# Nanobody substitutions against an HK97 gp10 family phage protein

The target is a bacterial HK97 gp10 family phage protein.

Target sequence: MKTRKTPDRISEIVAEMHSITEFAEGSISSSSNSYTVKDGTRRKAKPHWKFQSLGARGERKYTNVPESLVPSVRRLIANGRRYRKLEKEYARLVTEESLAALKKTTGEG

Starting nanobody, numbered sequentially: EVQLVESGGGLVQPGGSLRLSCAASGVTFNIYGMGWFRQAPGKGREFVATHARGRYRDRTNYADSVKGRFTISRDNAGNSVYLQMNSLRAEDTAVYYCLFFAKNEEDPYDIDFYWGQGTQVTVSS

Predicted starting complex, target first:
């Protein structure tokens, strides 16, 4: 993603954020338990995947994720990271523009 | 080469309606979306409305100042996007620009933006 002149870039960030139609803020992890079969061999159980996020009051929430959906959830998480990066850039650019506008109204020399 | 041309602007009284159109040529069909932005004299461009296609659903977004009054729509068979503007107010006076955005064919993590030249909307009694 290339940085461009501020006026057009602010509008393009807004459009890009709106084009991210599906995303998730959170993380995904897996765990598995070990077990012993009749011949004494240790094996791993099928992995259990969970998506972790924050609820409205800041509490941690966990949602089981079927293994077949893990790639889709990873994509949603990547979209969420991209959305957050755009939000930070938007805030930085609007801050710069707002401060520049204030200097013009004070007649800065 | 993609080119966007807006039309449908003009002078209208408060409470009136206008329908803006944006026609594109040279468009490679893409799952990304289109939008409308506006710029009043002496101000930066501000978001008005966007329509984006998603894998499972389309998404529309409106600026709070236009919700309930403006409707964005898209011609599935053509390369056009529309903005129906109802209950117009003096503060809607601006140059309206359409925007088309798509993934770059050489780098799918990059976004190409195409702006129209703008159409003037003036709301005055």
């Amino acid at each position: 993603m290339k940085t461009r002149k501020t006026p057009d870039r602010i509008s393009e960030i807004v459009a890009e954020m709106h084009s991210i139609t599906e995303f998730a803020e959170g993380s995904i992890s897996s765990s598995s338990n070990s077990y012993t079969v009749k011949d004494g061999t240790r094996r791993k159980a099928k992995p259990h995947w969970k998506f972790q996020s924050l609820g409205a009051r800041g509490e941690r929430k966990y949602t089981n994720v079927p293994e077949s959906l893990v790639p889709s959830v990873r994509r949603l998480i990547a979209n969420g990271r991209r959305y957050r990066k755009l939000e930070k850039e938007y805030a930085r650019l609007v801050t710069e523009e707002s401060l520049a506008a204030l200097k013009k109204t004070t007649g800065e020399g | 080469e993609v080119q966007l041309v807006e039309s449908g602007g003009g002078l209208v009284q408060p409470g009136g309606s206008l329908r803006l159109s944006c026609a594109a040529s040279g468009v490679t069909f893409n799952i990304y979306g289109m939008g409308w932005f506006r710029q009043a004299p002496g101000k930066g461009r501000e978001f008005v409305a966007t329509h984006a296609r998603g894998r499972y659903r389309d998404r529309t977004n409106y600026a709070d100042s236009v919700k309930g009054r403006f409707t964005i729509s898209r011609d599935n068979a053509g390369n056009s996007v529309y903005l129906q503007m109802n209950s117009l107010r003096a503060e809607d006076t601006a140059v309206y620009y359409c925007l088309f955005f798509a993934k770059n064919e050489e780098d799918p993590y990059d976004i190409d933006f195409y702006w129209g030249q703008g159409t003037q909307v003036t709301v005055s009694s």

All structures and binding effects described here are computed, not measured.

## Y109T and F113W

Problem: How does the binder fare with Y109T and F113W in CDR3?

Solution: The variant ranks lower than the start and has no reliable pose. The binder's Phe113 originally packs on target Glu12, while Tyr109 only grazes target Arg82. Tryptophan may fit poorly, but the two substitutions cannot be judged separately.

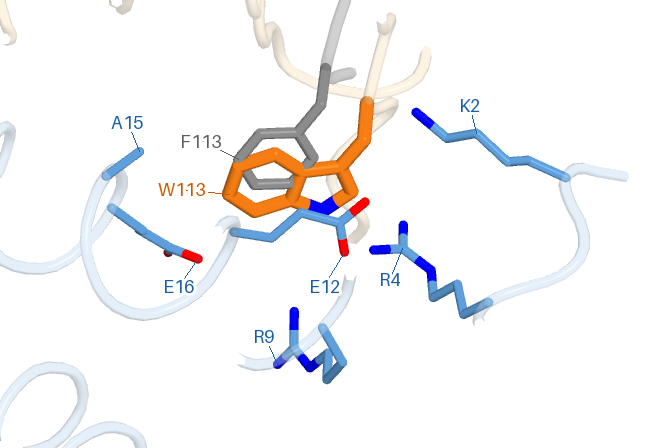
F113W near target Glu12 and Glu16, with the old side chain gray, the new one orange and target residues blue. Only one of the repeated predictions is pictured each time, with dashes for its possible hydrogen bonds; the text follows the consensus of the predictions, so the two can differ.

## R55L, I111L and F113Y

Problem: What follows from R55L in CDR2 with I111L and F113Y in CDR3?

Solution: The calculation strongly disfavors the variant, and its placement is uncertain. Of the replaced residues, only Phe113 makes substantial contact, with target Glu12. Even chemically modest changes can accompany a large predicted loss.

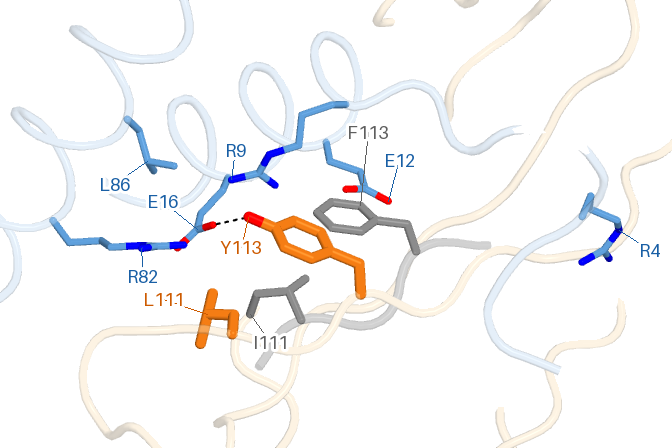
F113Y and I111L near target Glu12, Glu16 and Arg82.

## A52D and R53S

Problem: What do A52D and R53S do in CDR2?

Solution: They are predicted to be strongly deleterious, leaving no dependable pose. The binder's Ala52 packs on target Ser19, and Arg53 brushes target Thr21. Aspartate may be costly because it puts a charge where a methyl group fits.

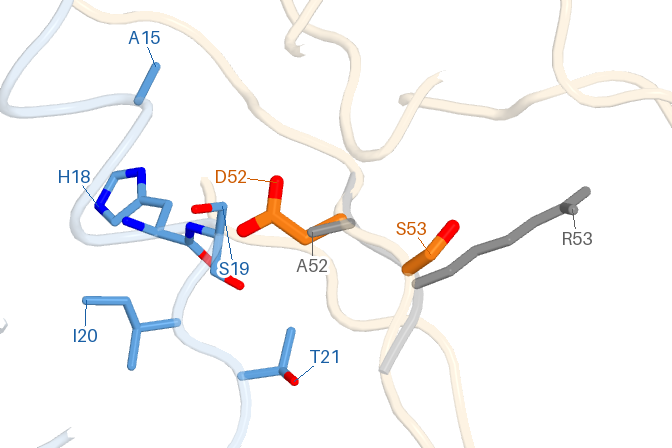
A52D and R53S, overlaid on the earlier pose, near target Ser19 and Thr21.

## Y32I and G33L

Problem: How do Y32I and G33L in CDR1 compare with the start?

Solution: The variant ranks higher and becomes the running best. The binder's Gly33 has no side chain and no steady contact, whereas Leu33 packs on target Ala15, His18 and Ser19. Position 32 only skims target Ser19 in either form.

Leucine plausibly fills empty space against the target helix, though its effect is not isolated. The pose shifts, and binder Thr50 and Phe101 stop packing on target His18 and Ala15, respectively.

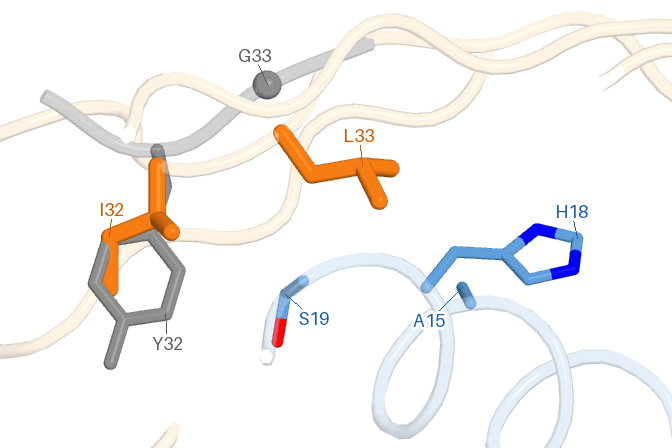
G33L and Y32I beside target Ala15, His18 and Ser19.

## R55Y and L99P

Problem: What happens with R55Y in CDR2 and L99P in CDR3?

Solution: The variant is far inferior by the score and cannot be placed confidently. Replacing binder Arg55 removes a like charge near target Arg75, which might seem helpful. However, proline at 99, where leucine grazes target Ala15, may distort the strand leading into CDR3.

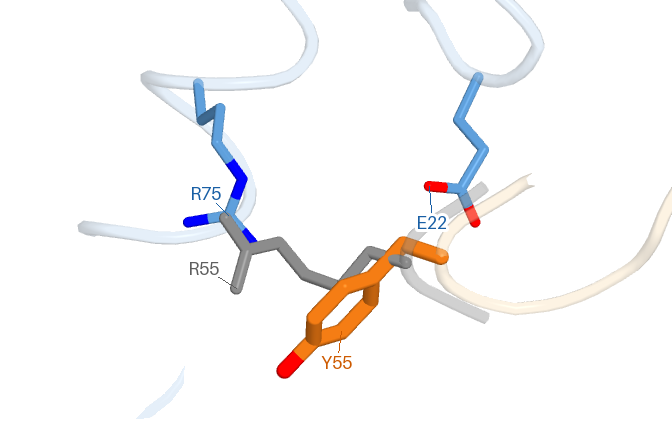
R55Y near target Glu22 and Arg75.

## N30R and Y56L

Problem: How does the binder respond to N30R in CDR1 and Y56L in CDR2?

Solution: The pair is predicted to be beneficial and is carried forward. Like the tyrosine it replaces, Leu56 packs on target Glu22, but it also makes a backbone hydrogen bond there. Framework Arg45 gains a salt bridge with target Asp8. Position 30 has no steady contact before or after, so a better-seated CDR2 is a plausible but unproven cause.

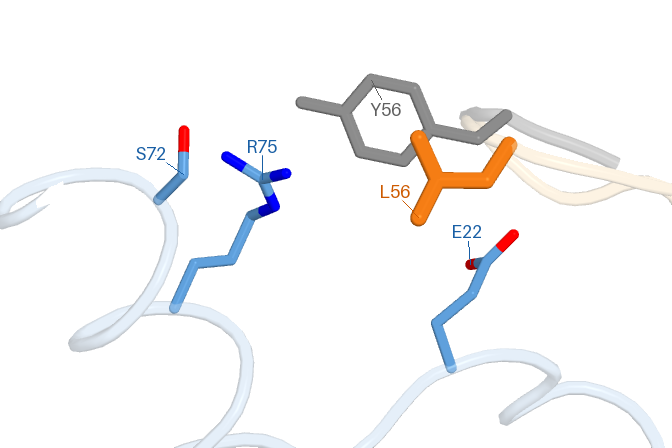
Y56L near target Glu22, Ser72 and Arg75.

## R57F and I111V

Problem: What is the effect of R57F in CDR2 with I111V in CDR3?

Solution: The variant ranks far lower, with no reliable pose. In the running best, Arg57 only brushes target Thr21 and Glu22, and Ile111 brushes target Glu16. These faint contacts do not explain the loss.

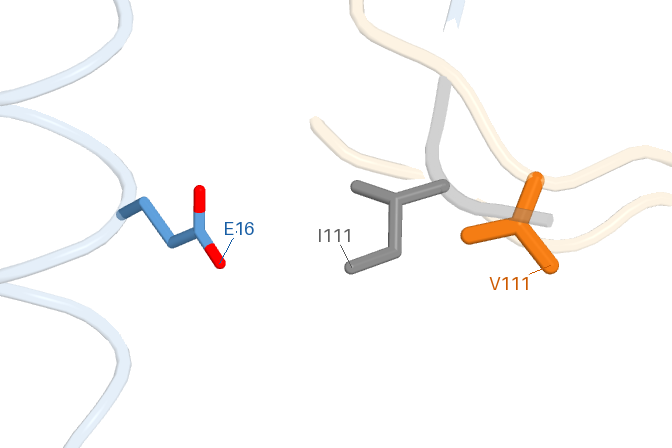
I111V, overlaid on the earlier pose, near target Glu16.

## T50V, L56V and I111L

Problem: How do T50V and L56V in CDR2 fare alongside I111L in CDR3?

Solution: The calculation strongly disfavors them, and the binder adopts a different pose. Valine lacks the hydroxyl with which Thr50 hydrogen-bonds to target His18, and instead packs on target Leu69. Val56 loses hold of target Glu22, while Leu111 moves from near target Glu16 onto target Ala24 and Phe51. The new hydrophobic contacts apparently cannot replace the lost anchors.

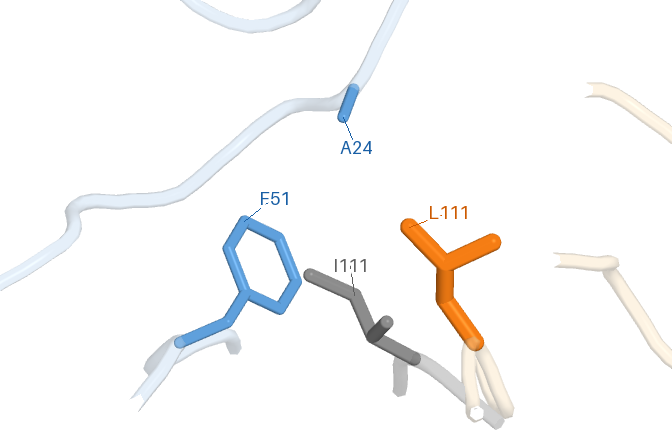
I111L near target Ala24 and Phe51, with the old binder overlaid on the new pose.

## F29Y and L56Y

Problem: What comes of F29Y in CDR1 with L56Y in CDR2?

Solution: The variant is far inferior by the score and docks differently. Position 56 loses its packing and backbone bond with target Glu22, and position 29 makes no steady contact in either form. Tyr56 does reach target Glu22 in earlier designs, so the cause may involve Tyr29 or the retained Arg30.

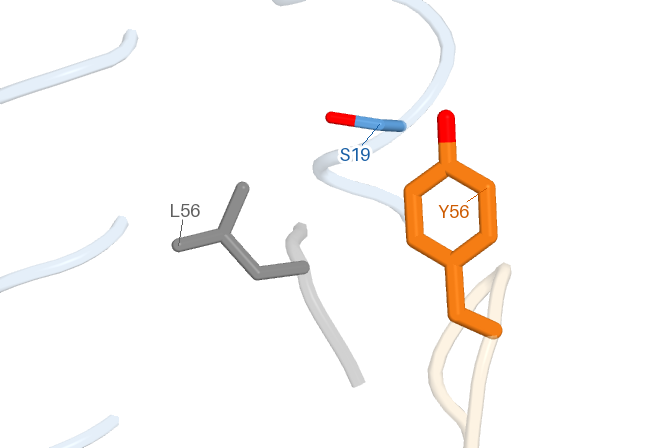
L56Y, with the old binder overlaid on the new pose and target Ser19 drawn.

## L56T and F113Y

Problem: How does the binder fare with L56T in CDR2 and F113Y in CDR3?

Solution: The variant ranks lower. Tyr113 keeps phenylalanine's packing on target Glu12, adds packing on target Arg4 and hydrogen-bonds to target Glu16. Thr56 hydrogen-bonds to target Glu22, but leucine's packing and backbone bond disappear, as does binder Arg55's backbone bond to that glutamate. The weaker CDR2 grip may outweigh the CDR3 gains.

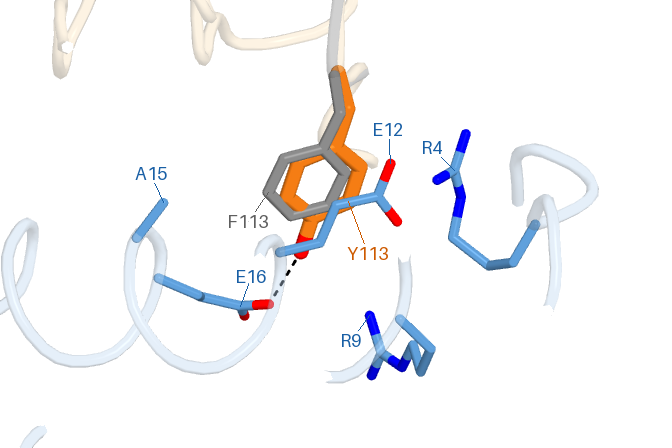
F113Y near target Arg4, Glu12 and Glu16.

## L56F and F113N

Problem: What do L56F in CDR2 and F113N in CDR3 do together?

Solution: They are predicted to be strongly deleterious, and the pose becomes uncertain. Both replace residues that pack on target glutamates, Leu56 on Glu22 and Phe113 on Glu12. Small, polar asparagine probably cannot cover the surface that a ring does, though Phe56 may also contribute.

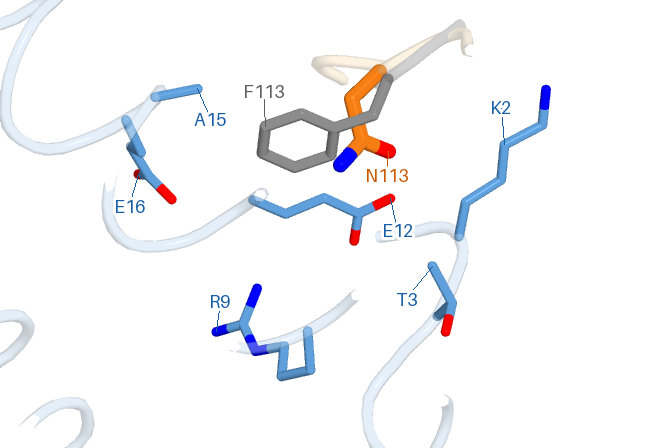
F113N, overlaid on the earlier pose, near target Glu12 and Glu16.

## R57F, F101I and I111V

Problem: What happens when R57F in CDR2 joins F101I and I111V in CDR3?

Solution: The calculation favors this variant, which becomes the running best. Phe57 turns arginine's faint contacts into backbone hydrogen bonds with target Thr21 and Glu22, and packs on Glu22. Position 101 moves from target Glu16 and Ser19 to Ala15 and Glu16, and Val111 now packs on target Glu16. Binder Ile32 and Phe37 gain packing on target Ser19 and Ala15, respectively, and binder Asp112 forms a salt bridge with target Lys2.

R57F and I111V without F101I rank far lower, so F101I makes the difference in this combination. The smaller isoleucine may let the helix settle closer.

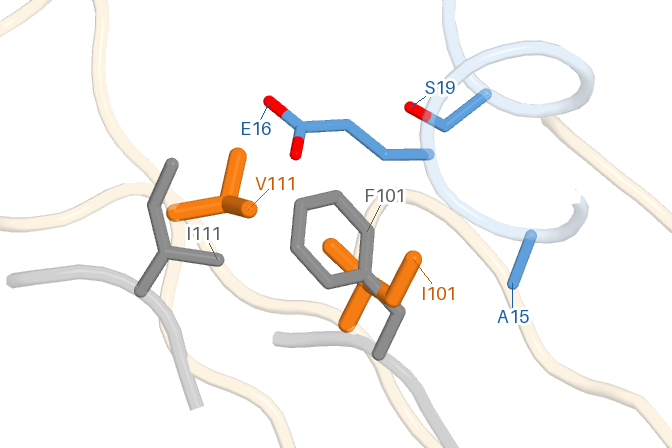
F101I and I111V beside target Ala15, Glu16 and Ser19.

## R59Y and D112Q

Problem: What follows from R59Y in CDR2 and D112Q in CDR3?

Solution: The variant ranks far lower and lacks a dependable pose. The binder's Arg59 packs on target Thr21 and hydrogen-bonds to its backbone, a geometry that tyrosine may not reproduce. Neutral Gln112 also cannot keep the salt bridge with target Lys2.

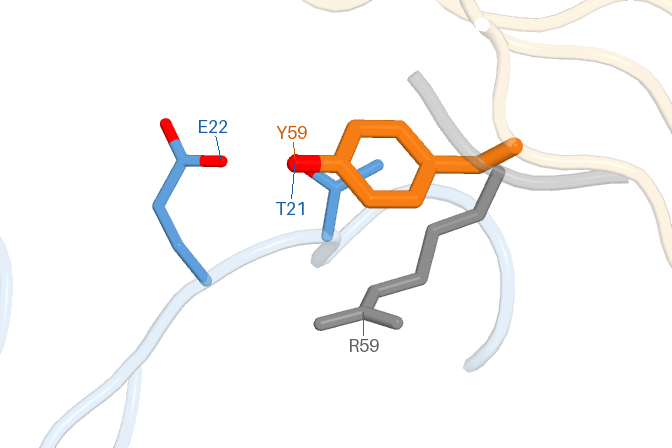
R59Y, overlaid on the earlier pose, near target Thr21 and Glu22.

## R59Q, L99F and I101V

Problem: How does R59Q in CDR2 fare with L99F and I101V in CDR3?

Solution: The set is strongly disfavored, with no trustworthy placement. Glutamine may be too short to replace Arg59 at target Thr21. Phe99 could also crowd target Ala15, and Val101 offers less surface to target Ala15 and Glu16.

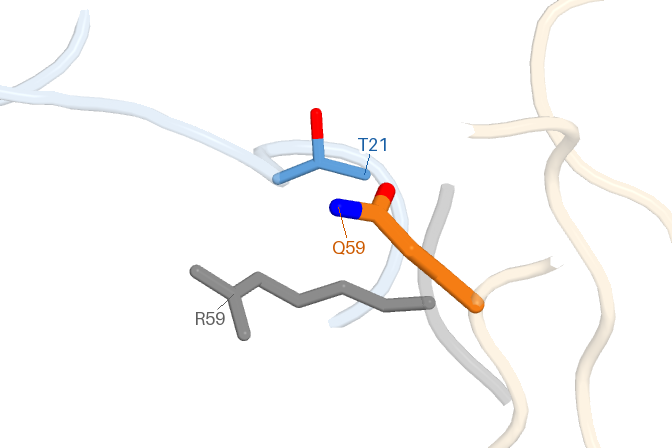
R59Q, overlaid on the earlier pose, near target Thr21.

## A102E and E106D

Problem: What is the effect of A102E and E106D in CDR3?

Solution: The pair is predicted to be neutral and is not retained. Neither position steadily contacts the target before or after. Binder Asp112 loses its salt bridge with target Lys2, suggesting that this bridge matters little.

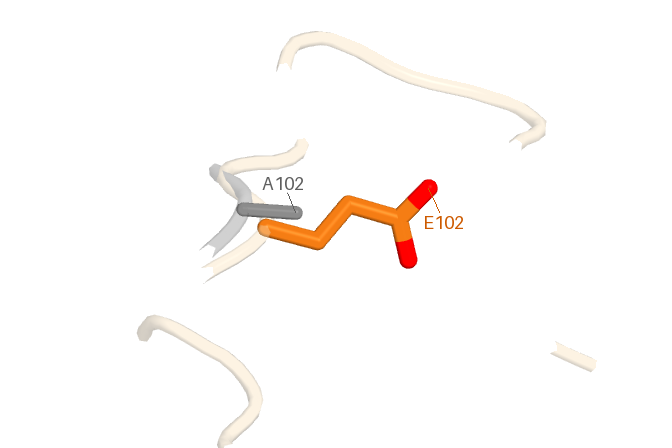
A102E, with no target residue close enough to draw.

## Y109T and D110L

Problem: How do Y109T and D110L in CDR3 compare with the running best?

Solution: The variant ranks about level, so the running best stays. Tyr109's backbone bond to target Arg82 disappears, along with Asp110's faint contacts with target Lys2 and Arg82 and the Asp112 salt bridge. These interactions appear dispensable.

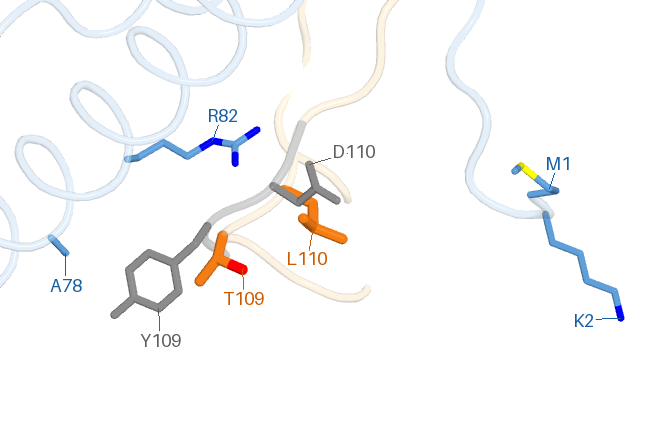
D110L and Y109T near target Lys2 and Arg82.

## F57L, D110H and D112G

Problem: What comes of F57L in CDR2 with D110H and D112G in CDR3?

Solution: The variant is far inferior by the score, and its pose is unreliable. Since the contacts of binder Asp110 and Asp112 can be lost cheaply, likelier causes are the removal of Phe57's ring from target Glu22 or a CDR3 loosened by glycine.

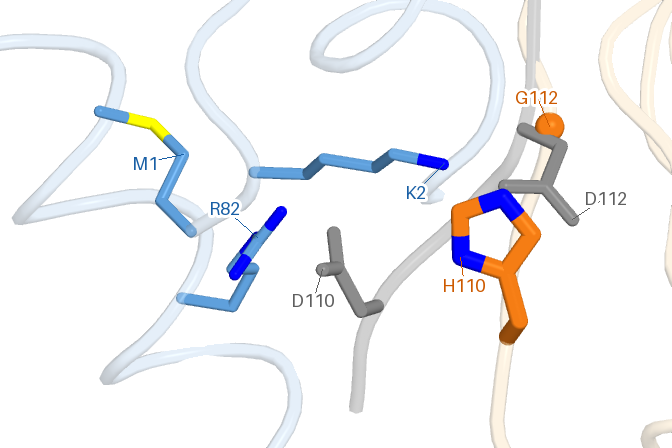
D110H and D112G, overlaid on the earlier pose, near target Lys2 and Arg82.

## L56M and Y109V

Problem: What do L56M in CDR2 and Y109V in CDR3 do?

Solution: The calculation finds them neutral, and they are not kept. Met56 preserves leucine's packing and backbone bond with target Glu22 and also reaches target Leu76, while Val109 loses the bond to target Arg82. A flexible aliphatic side chain seems to suit position 56.

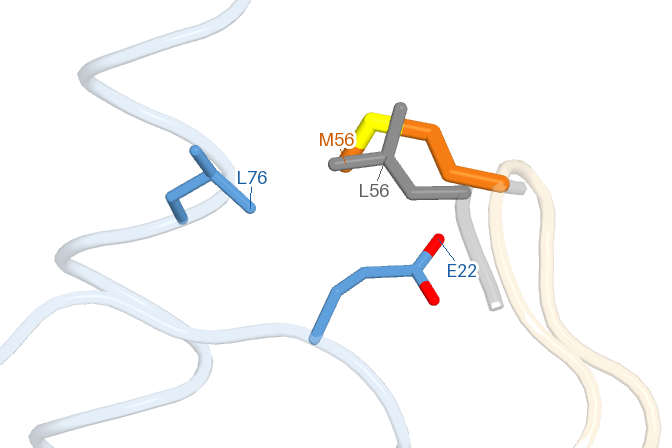
L56M beside target Glu22 and Leu76.

## The final design and what the target wants

The overall best carries N30R, Y32I, G33L, Y56L, R57F, F101I and I111V. It ranks far higher than the start, and its predicted interface is moderately confident.

Final sequence: EVQLVESGGGLVQPGGSLRLSCAASGVTFRIILMGWFRQAPGKGREFVATHARGRLFDRTNYADSVKGRFTISRDNAGNSVYLQMNSLRAEDTAVYYCLFIAKNEEDPYDVDFYWGQGTQVTVSS

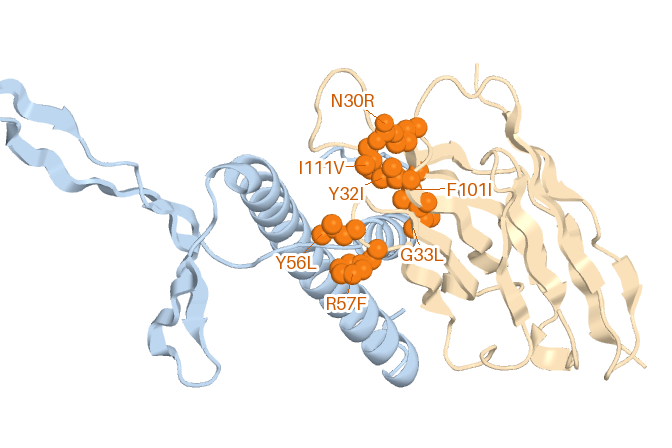
The final complex, with the target pale blue, the binder pale orange and side chains that differ from the start as orange spheres.

The predictions favor hydrophobic coverage of the target helix from Ser11 to Ser19. On the binder, that means aliphatic residues at 32, 33, 101 and 111, a small one at 52, and aromatics at 37, 47, 113 and 115. Binder Thr50 supplies a hydroxyl for target His18, and Arg45 pairs with target Asp8.

At target Thr21 and Glu22, the calculation favors backbone hydrogen bonds supported by packing, from binder leucine or methionine at 56, phenylalanine at 57 (alongside Ile101) and arginine at 59. Contacts with target Lys2 and Arg82 appear optional.

Disfavored variants include those with a charge at binder position 52, proline at 99, valine, threonine or an aromatic at 56, or a replacement for Thr50, Arg59 or Phe113. Each comes with other substitutions, so these are cautions about combinations more than rules for single positions.